# Shaping a minibinder for a nuclear transport factor 2 family protein

A site that combines a pocket with an exposed strand poses a mixed chemical problem. Nonpolar surfaces need partners of matching shape, while polar groups that give up water need new hydrogen bonds. Here a 65-residue minibinder meets such a site on a nuclear transport factor 2 family protein from Maricaulis sp. All structures and effects on binding are judgments of a predictive model, not measurements.

Target sequence: MGATVALTLVMTAPVLASRSEPGSDDCQNSAALSADEARVCANFHNMVEDARRLDAEAVLDHFWSDGFTAALAGELIRDFPGWADGYRSLLATTESLDRVDFPDVVVQTIAPDTILLLNTYDQLIVMQSQDVIEATGYGTQVWVRRDGEWRIIHIAGE

Starting binder: SPPGYVIVDPKGRRYTITGGADLEAALEKLEEELEEAEEEDKEDVKRAVEVLKFIIENKFYISAW

This is the structural model for those sequences.
Amino acid sequence: MGATVALTLVMTAPVLASRSEPGSDDCQNSAALSADEARVCANFHNMVEDARRLDAEAVLDHFWSDGFTAALAGELIRDFPGWADGYRSLLATTESLDRVDFPDVVVQTIAPDTILLLNTYDQLIVMQSQDVIEATGYGTQVWVRRDGEWRIIHIAGE
Amino acid sequence: SPPGYVIVDPKGRRYTITGGADLEAALEKLEEELEEAEEEDKEDVKRAVEVLKFIIENKFYISAW
């Protein structure tokens, strides 16, 4: 009985191409990146390392709070303090992130102070209960330069 | 890898939730499984229910990449 049960829900969604769009650059191909694109890629890498250390404040420092918006898991979010508190709670209840991989990370300059970052993610979350979650999906980030610093102002994720 | 979640229990059993799935509906189905589970399986199914609740509670942060 229990041995044959699997929770699988059939989901039909439009097939989105996972390949890079024309005019975008891979973060892994540093020779093709502009200086600003290389900076955003480096900031993204640093943010991932901050998350691996479960350092919520370091992760959140990569965001502009003024003007923040998100489209996450079917919800529109404009309340950065509220969203940030939830993120702090996630990391506080996480034992470790044993895997945080991004098979694809591409950037596209869309204006002088605005860079779009697209990623695929594959993470393994260990709860303090020792239960394990593998989570995969896609992300979109809008990085903007203000006062010489590149940070995220918009994030969308599935 | 396709979007979604996999819950892995301590015995290595895997519960797959495909991307775009209605997580609340998945929770309802898993809670039905708990109610019908054999006594020897109830603890494992109960743990999977708790993990799915964690996913639902934290989906706005797990997906934020």

At the start, the binder's first strand pairs with target V132 and E134, its second helix lies against target L90, M127 and I133, and its terminal W65 occupies the pocket. Each design makes one change to the baseline, the best binder so far.

## The second helix

V51F enlarges a nonpolar side chain on this helix, and predicted affinity is much lower. Valine touches target M127, D131 and I133. Phenylalanine loses D131, and the neighbouring binder F54 loses I133, suggesting that the ring disturbs an already close fit.

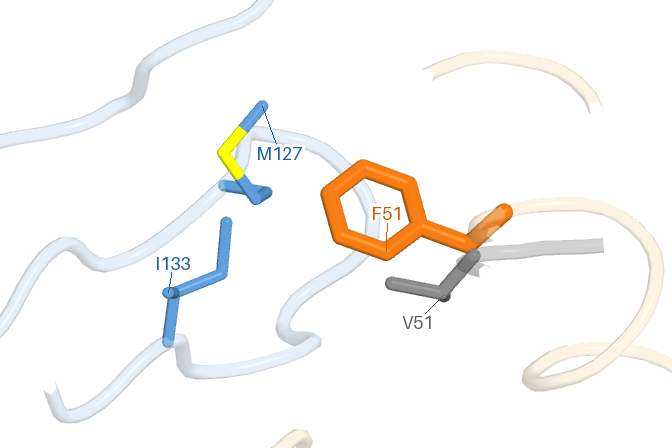
V51F beside target M127 and I133, with the old binder overlaid on the new pose, the old side chain gray, the new one orange and the target residues blue. Dashes in these pictures mark polar contacts in a single prediction; only those that persist from model to model count as bonds in the text.

I62V, near the end of the helix, comes out far behind in the prediction. Valine retains the contact with target L90 and the backbone hydrogen bond to target Q123, but no longer reaches I125. Isoleucine's extra carbon probably fills useful space.

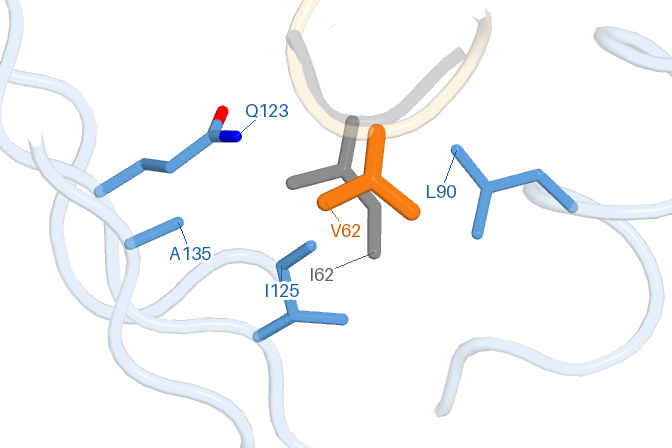
I62V with target L90, Q123, I125 and A135.

In mid-helix, F54I is predicted to be strongly deleterious. The ring spans target L90, M127 and I133, whereas isoleucine meets only D131, a poor partner for a hydrocarbon. The binder's N-terminal loop also loses its hydrogen bonds to target T136.

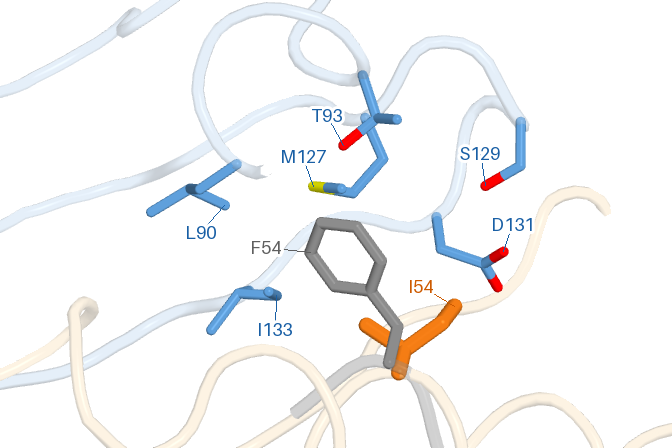
F54I among target L90, M127, D131 and I133.

With S63R at the helix end, the design is less likely to bind, by the model. Arginine preserves serine's contact with target E158 and adds hydrogen bonds to target Y121 and the backbone of T136 and E158. These may not repay the cost of confining and desolvating a long, charged side chain.

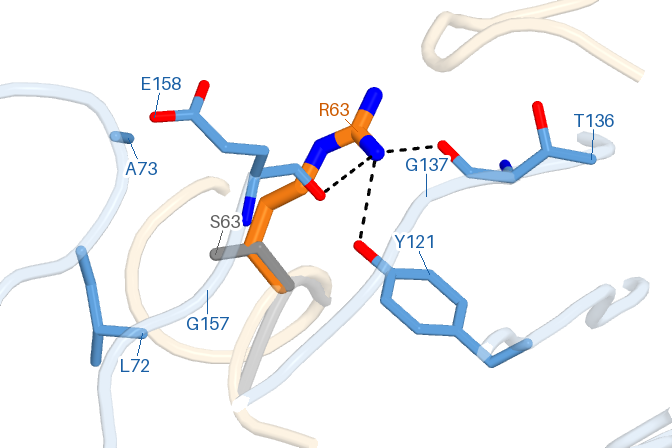
S63R near target Y121, T136 and E158.

## The first helix

The charge reversal E36R is predicted to be neutral. Neither side chain makes a lasting contact with the target, which fits the result. The starting binder remains the baseline.

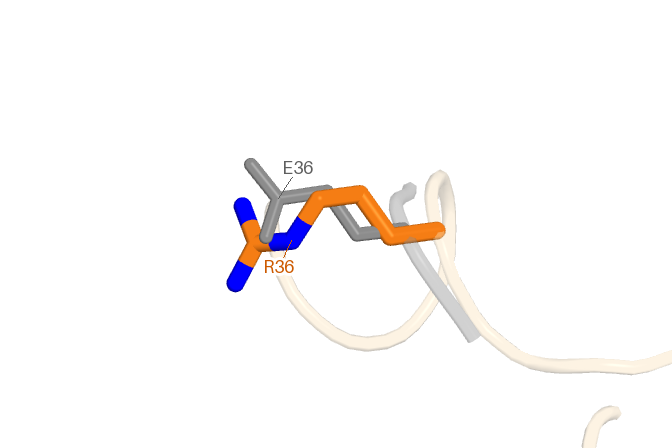
E36R, with no target residue near enough to be drawn.

## The pocket and its approaches

F60P, in the second helix, gives higher predicted affinity and becomes the baseline. Phenylalanine lies against target L72, A73, E75 and I77. Proline keeps only E75, along with the backbone hydrogen bond to target W83. Since packing here shrinks, the benefit may come from proline's compact shape or its restraint of the backbone.

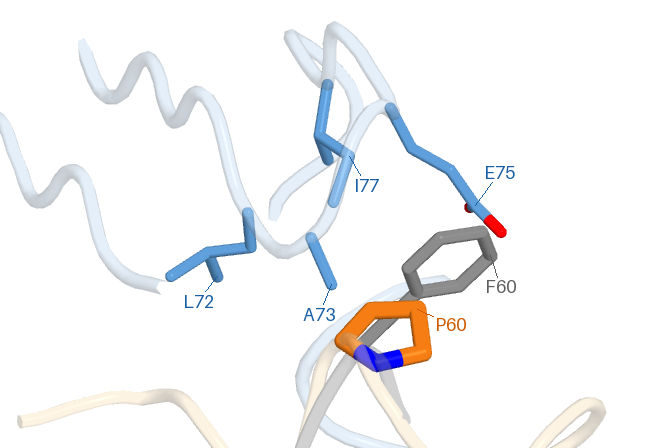
F60P beside target L72, A73, E75 and I77.

On this new baseline, V51F again comes out far behind in the prediction. The ring adds a contact with target M127, but binder F54 once more loses target I133, and binder R47 loses its hydrogen bond to target S129. Extra bulk seems to work at its neighbours' expense.

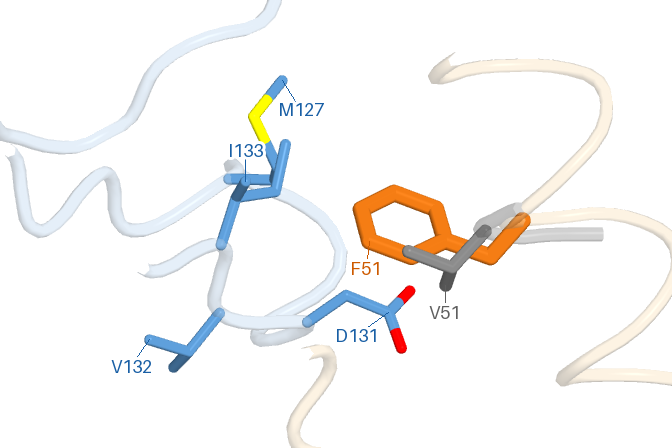
V51F with target M127, D131, V132 and I133.

At the binder's C terminus, W65F sharply lowers predicted affinity. Phenylalanine still touches target M47, V48, A51 and F102, and its backbone still bonds to N119 and Q141. It loses target V100 and Y121 and the hydrogen bond to Q123, as might be expected of a smaller ring without the indole NH.

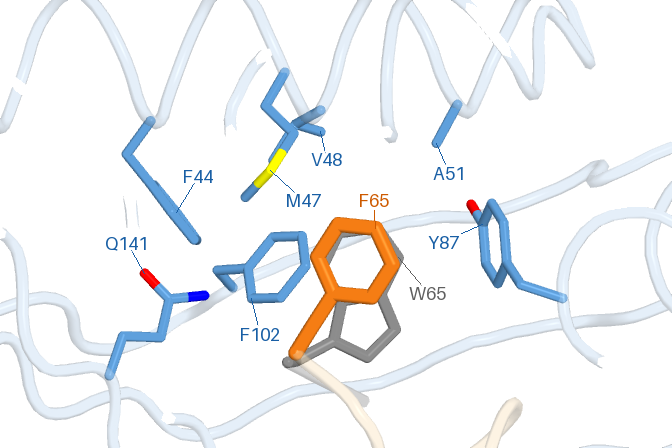
W65F among target M47, V48, A51, F102 and Q141.

K59L, in the second helix, makes binding much less likely, by the model. Both residues touch target A73, but only lysine donates a hydrogen bond to its backbone. That polar link appears to matter, and leucine's side chain cannot supply it.

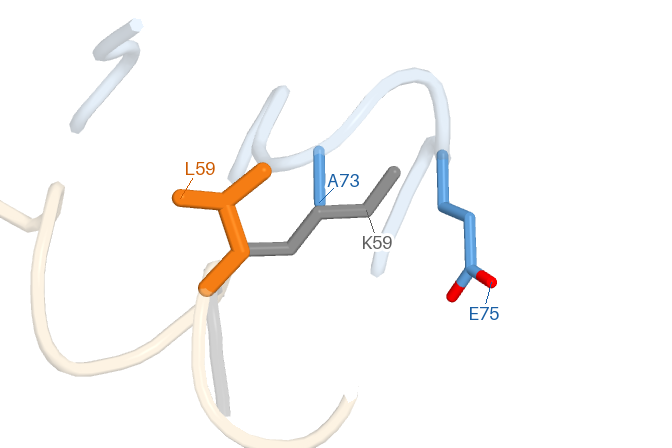
K59L beside target A73 and E75.

Next door, P60L is predicted to be highly deleterious. Proline touches target E75 and bonds through its backbone to W83, but the leucine design cannot be placed on the target reliably. Its contacts therefore offer no explanation.

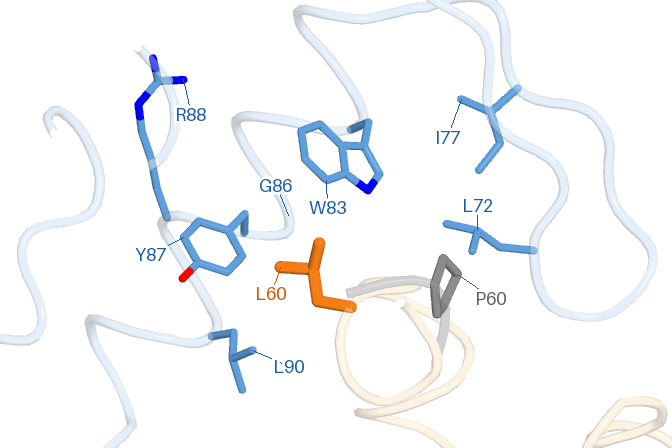
P60L with target L72, I77, W83 and Y87.

W65T removes the terminal ring altogether, and predicted affinity is far lower. Threonine touches only target Y87, giving up tryptophan's packing and its hydrogen bonds to target N119, Q123 and Q141. A large ring is probably needed to seat the backbone in the pocket.

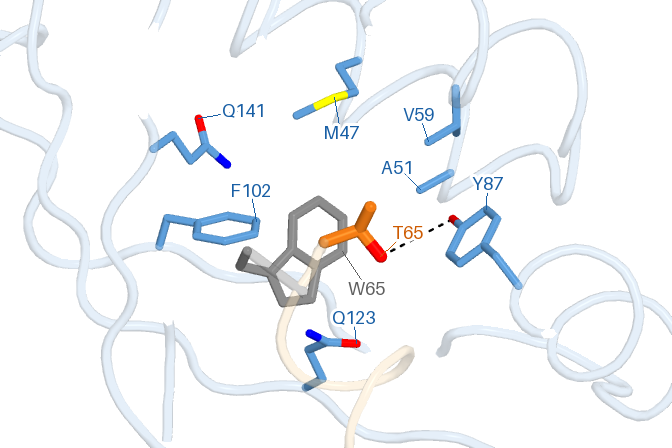
W65T with target M47, Y87, F102, Q123 and Q141.

W65Y also falls behind in the prediction, though less severely. Tyrosine retains the hydrogen bonds, including that to target Q123, and packing with F102 and Y121, but loses M47, V48, A51 and V100. Together, the replacements suggest that this pocket rewards both a broad ring and a polar group, which tryptophan combines best.

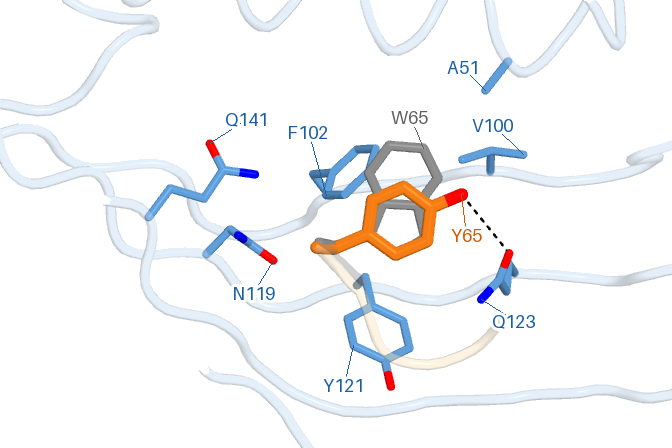
W65Y among target F102, N119, Y121, Q123 and Q141.

## The hairpin and the strand edge

In the binder's second strand, Y15F lowers predicted affinity. Neither residue has a persistent target contact, so direct interactions do not explain the cost of removing the hydroxyl. Elsewhere, binder R47 and A64 lose packing with target D131 and W83, respectively, while binder V51 gains target M127.

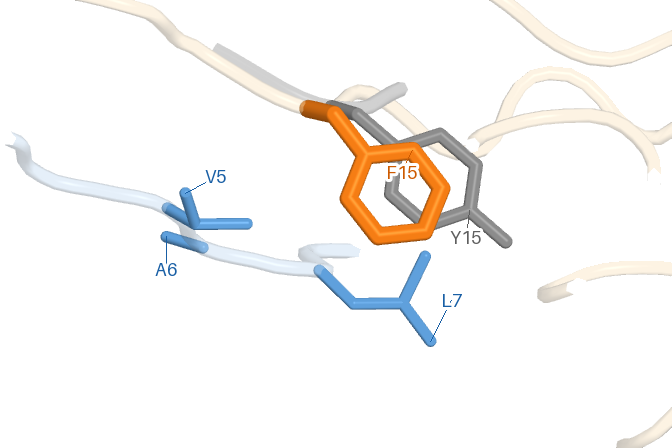
Y15F with target V5, A6 and L7.

G12K, in the loop between the binder's strands, comes out ahead in the prediction and joins F60P in the baseline. Like glycine, lysine holds no stable contact with the target, but the pose shifts. Binder R13 gains a salt bridge to target D131 and a hydrogen bond to the backbone of S129, while binder P3 leaves target G137 and Y138. In this pose, the binder's second strand pairs with the target's edge. The benefit is thus probably indirect, perhaps arising from a different turn geometry.

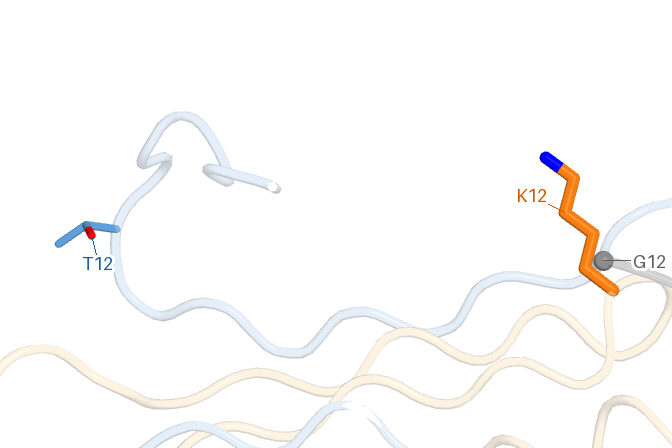
G12K near target T12.

In the shifted pose, Y15W is predicted to be deleterious. Both residues pair through their backbone with target V132 and E134 and rest against D131, but tryptophan loses tyrosine's hydrogen bond to D131. New polar contacts from binder R47 to target S129 and D131 apparently do not compensate.

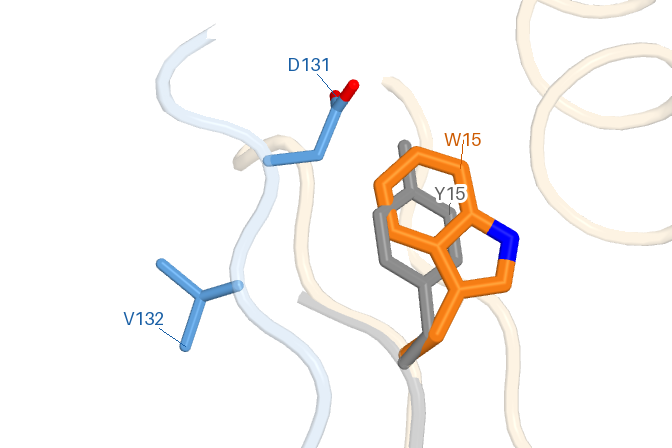
Y15W beside target D131 and V132.

## The pocket rim

P60E leaves predicted affinity about the same, so proline stays. Glutamate exchanges proline's contact in this pose, target A73, for I77 and keeps the backbone bond to W83. Binder K59 gains a salt bridge to target E75 and a hydrogen bond to A73, while binder I62 loses target L90. These effects may cancel.

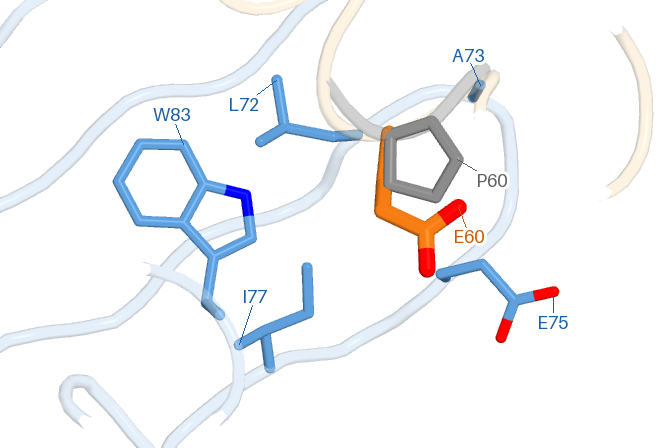
P60E with target A73, E75, I77 and W83.

## The whole interface

The best design carries F60P and G12K, and it comes out far ahead of the start in the prediction, with a confidently modelled interface.

Final binder: SPPGYVIVDPKKRRYTITGGADLEAALEKLEEELEEAEEEDKEDVKRAVEVLKFIIENKPYISAW

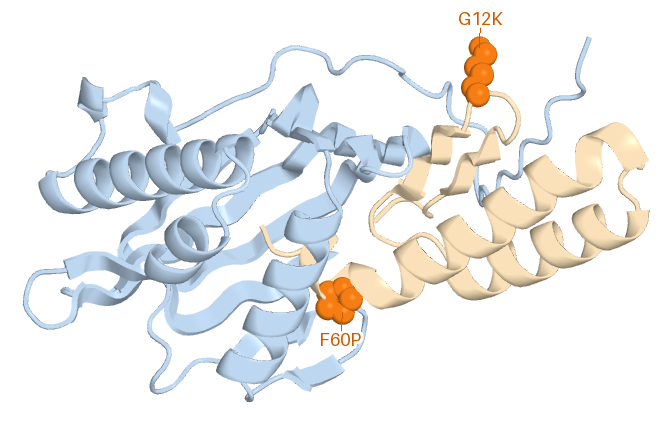
The final complex, with the target pale blue, the binder pale orange and the changed side chains, K12 and P60, as orange spheres.

For this target, the predictions favor tryptophan at binder position 65, filling the pocket and hydrogen bonding to target Q123. Along the binder's second helix, they favor closely sized nonpolar residues: a small V51, an aromatic F54 over target L90, M127 and I133, and an I62 long enough to reach target I125. At the rim, binder position 59 prefers lysine to leucine, and position 60 prefers proline to phenylalanine or leucine, with glutamate about equal to proline.

At the strand edge, the favored binder has lysine at position 12, pairs its backbone with target V132, E134 and T136, and offers its own R13 and Y15 as polar partners for target D131. The predictions disfavor shrinking the pocket residue, crowding position 51, trimming positions 54 or 62, removing the hydroxyl at 15, and placing arginine at 63, despite the hydrogen bonds it adds.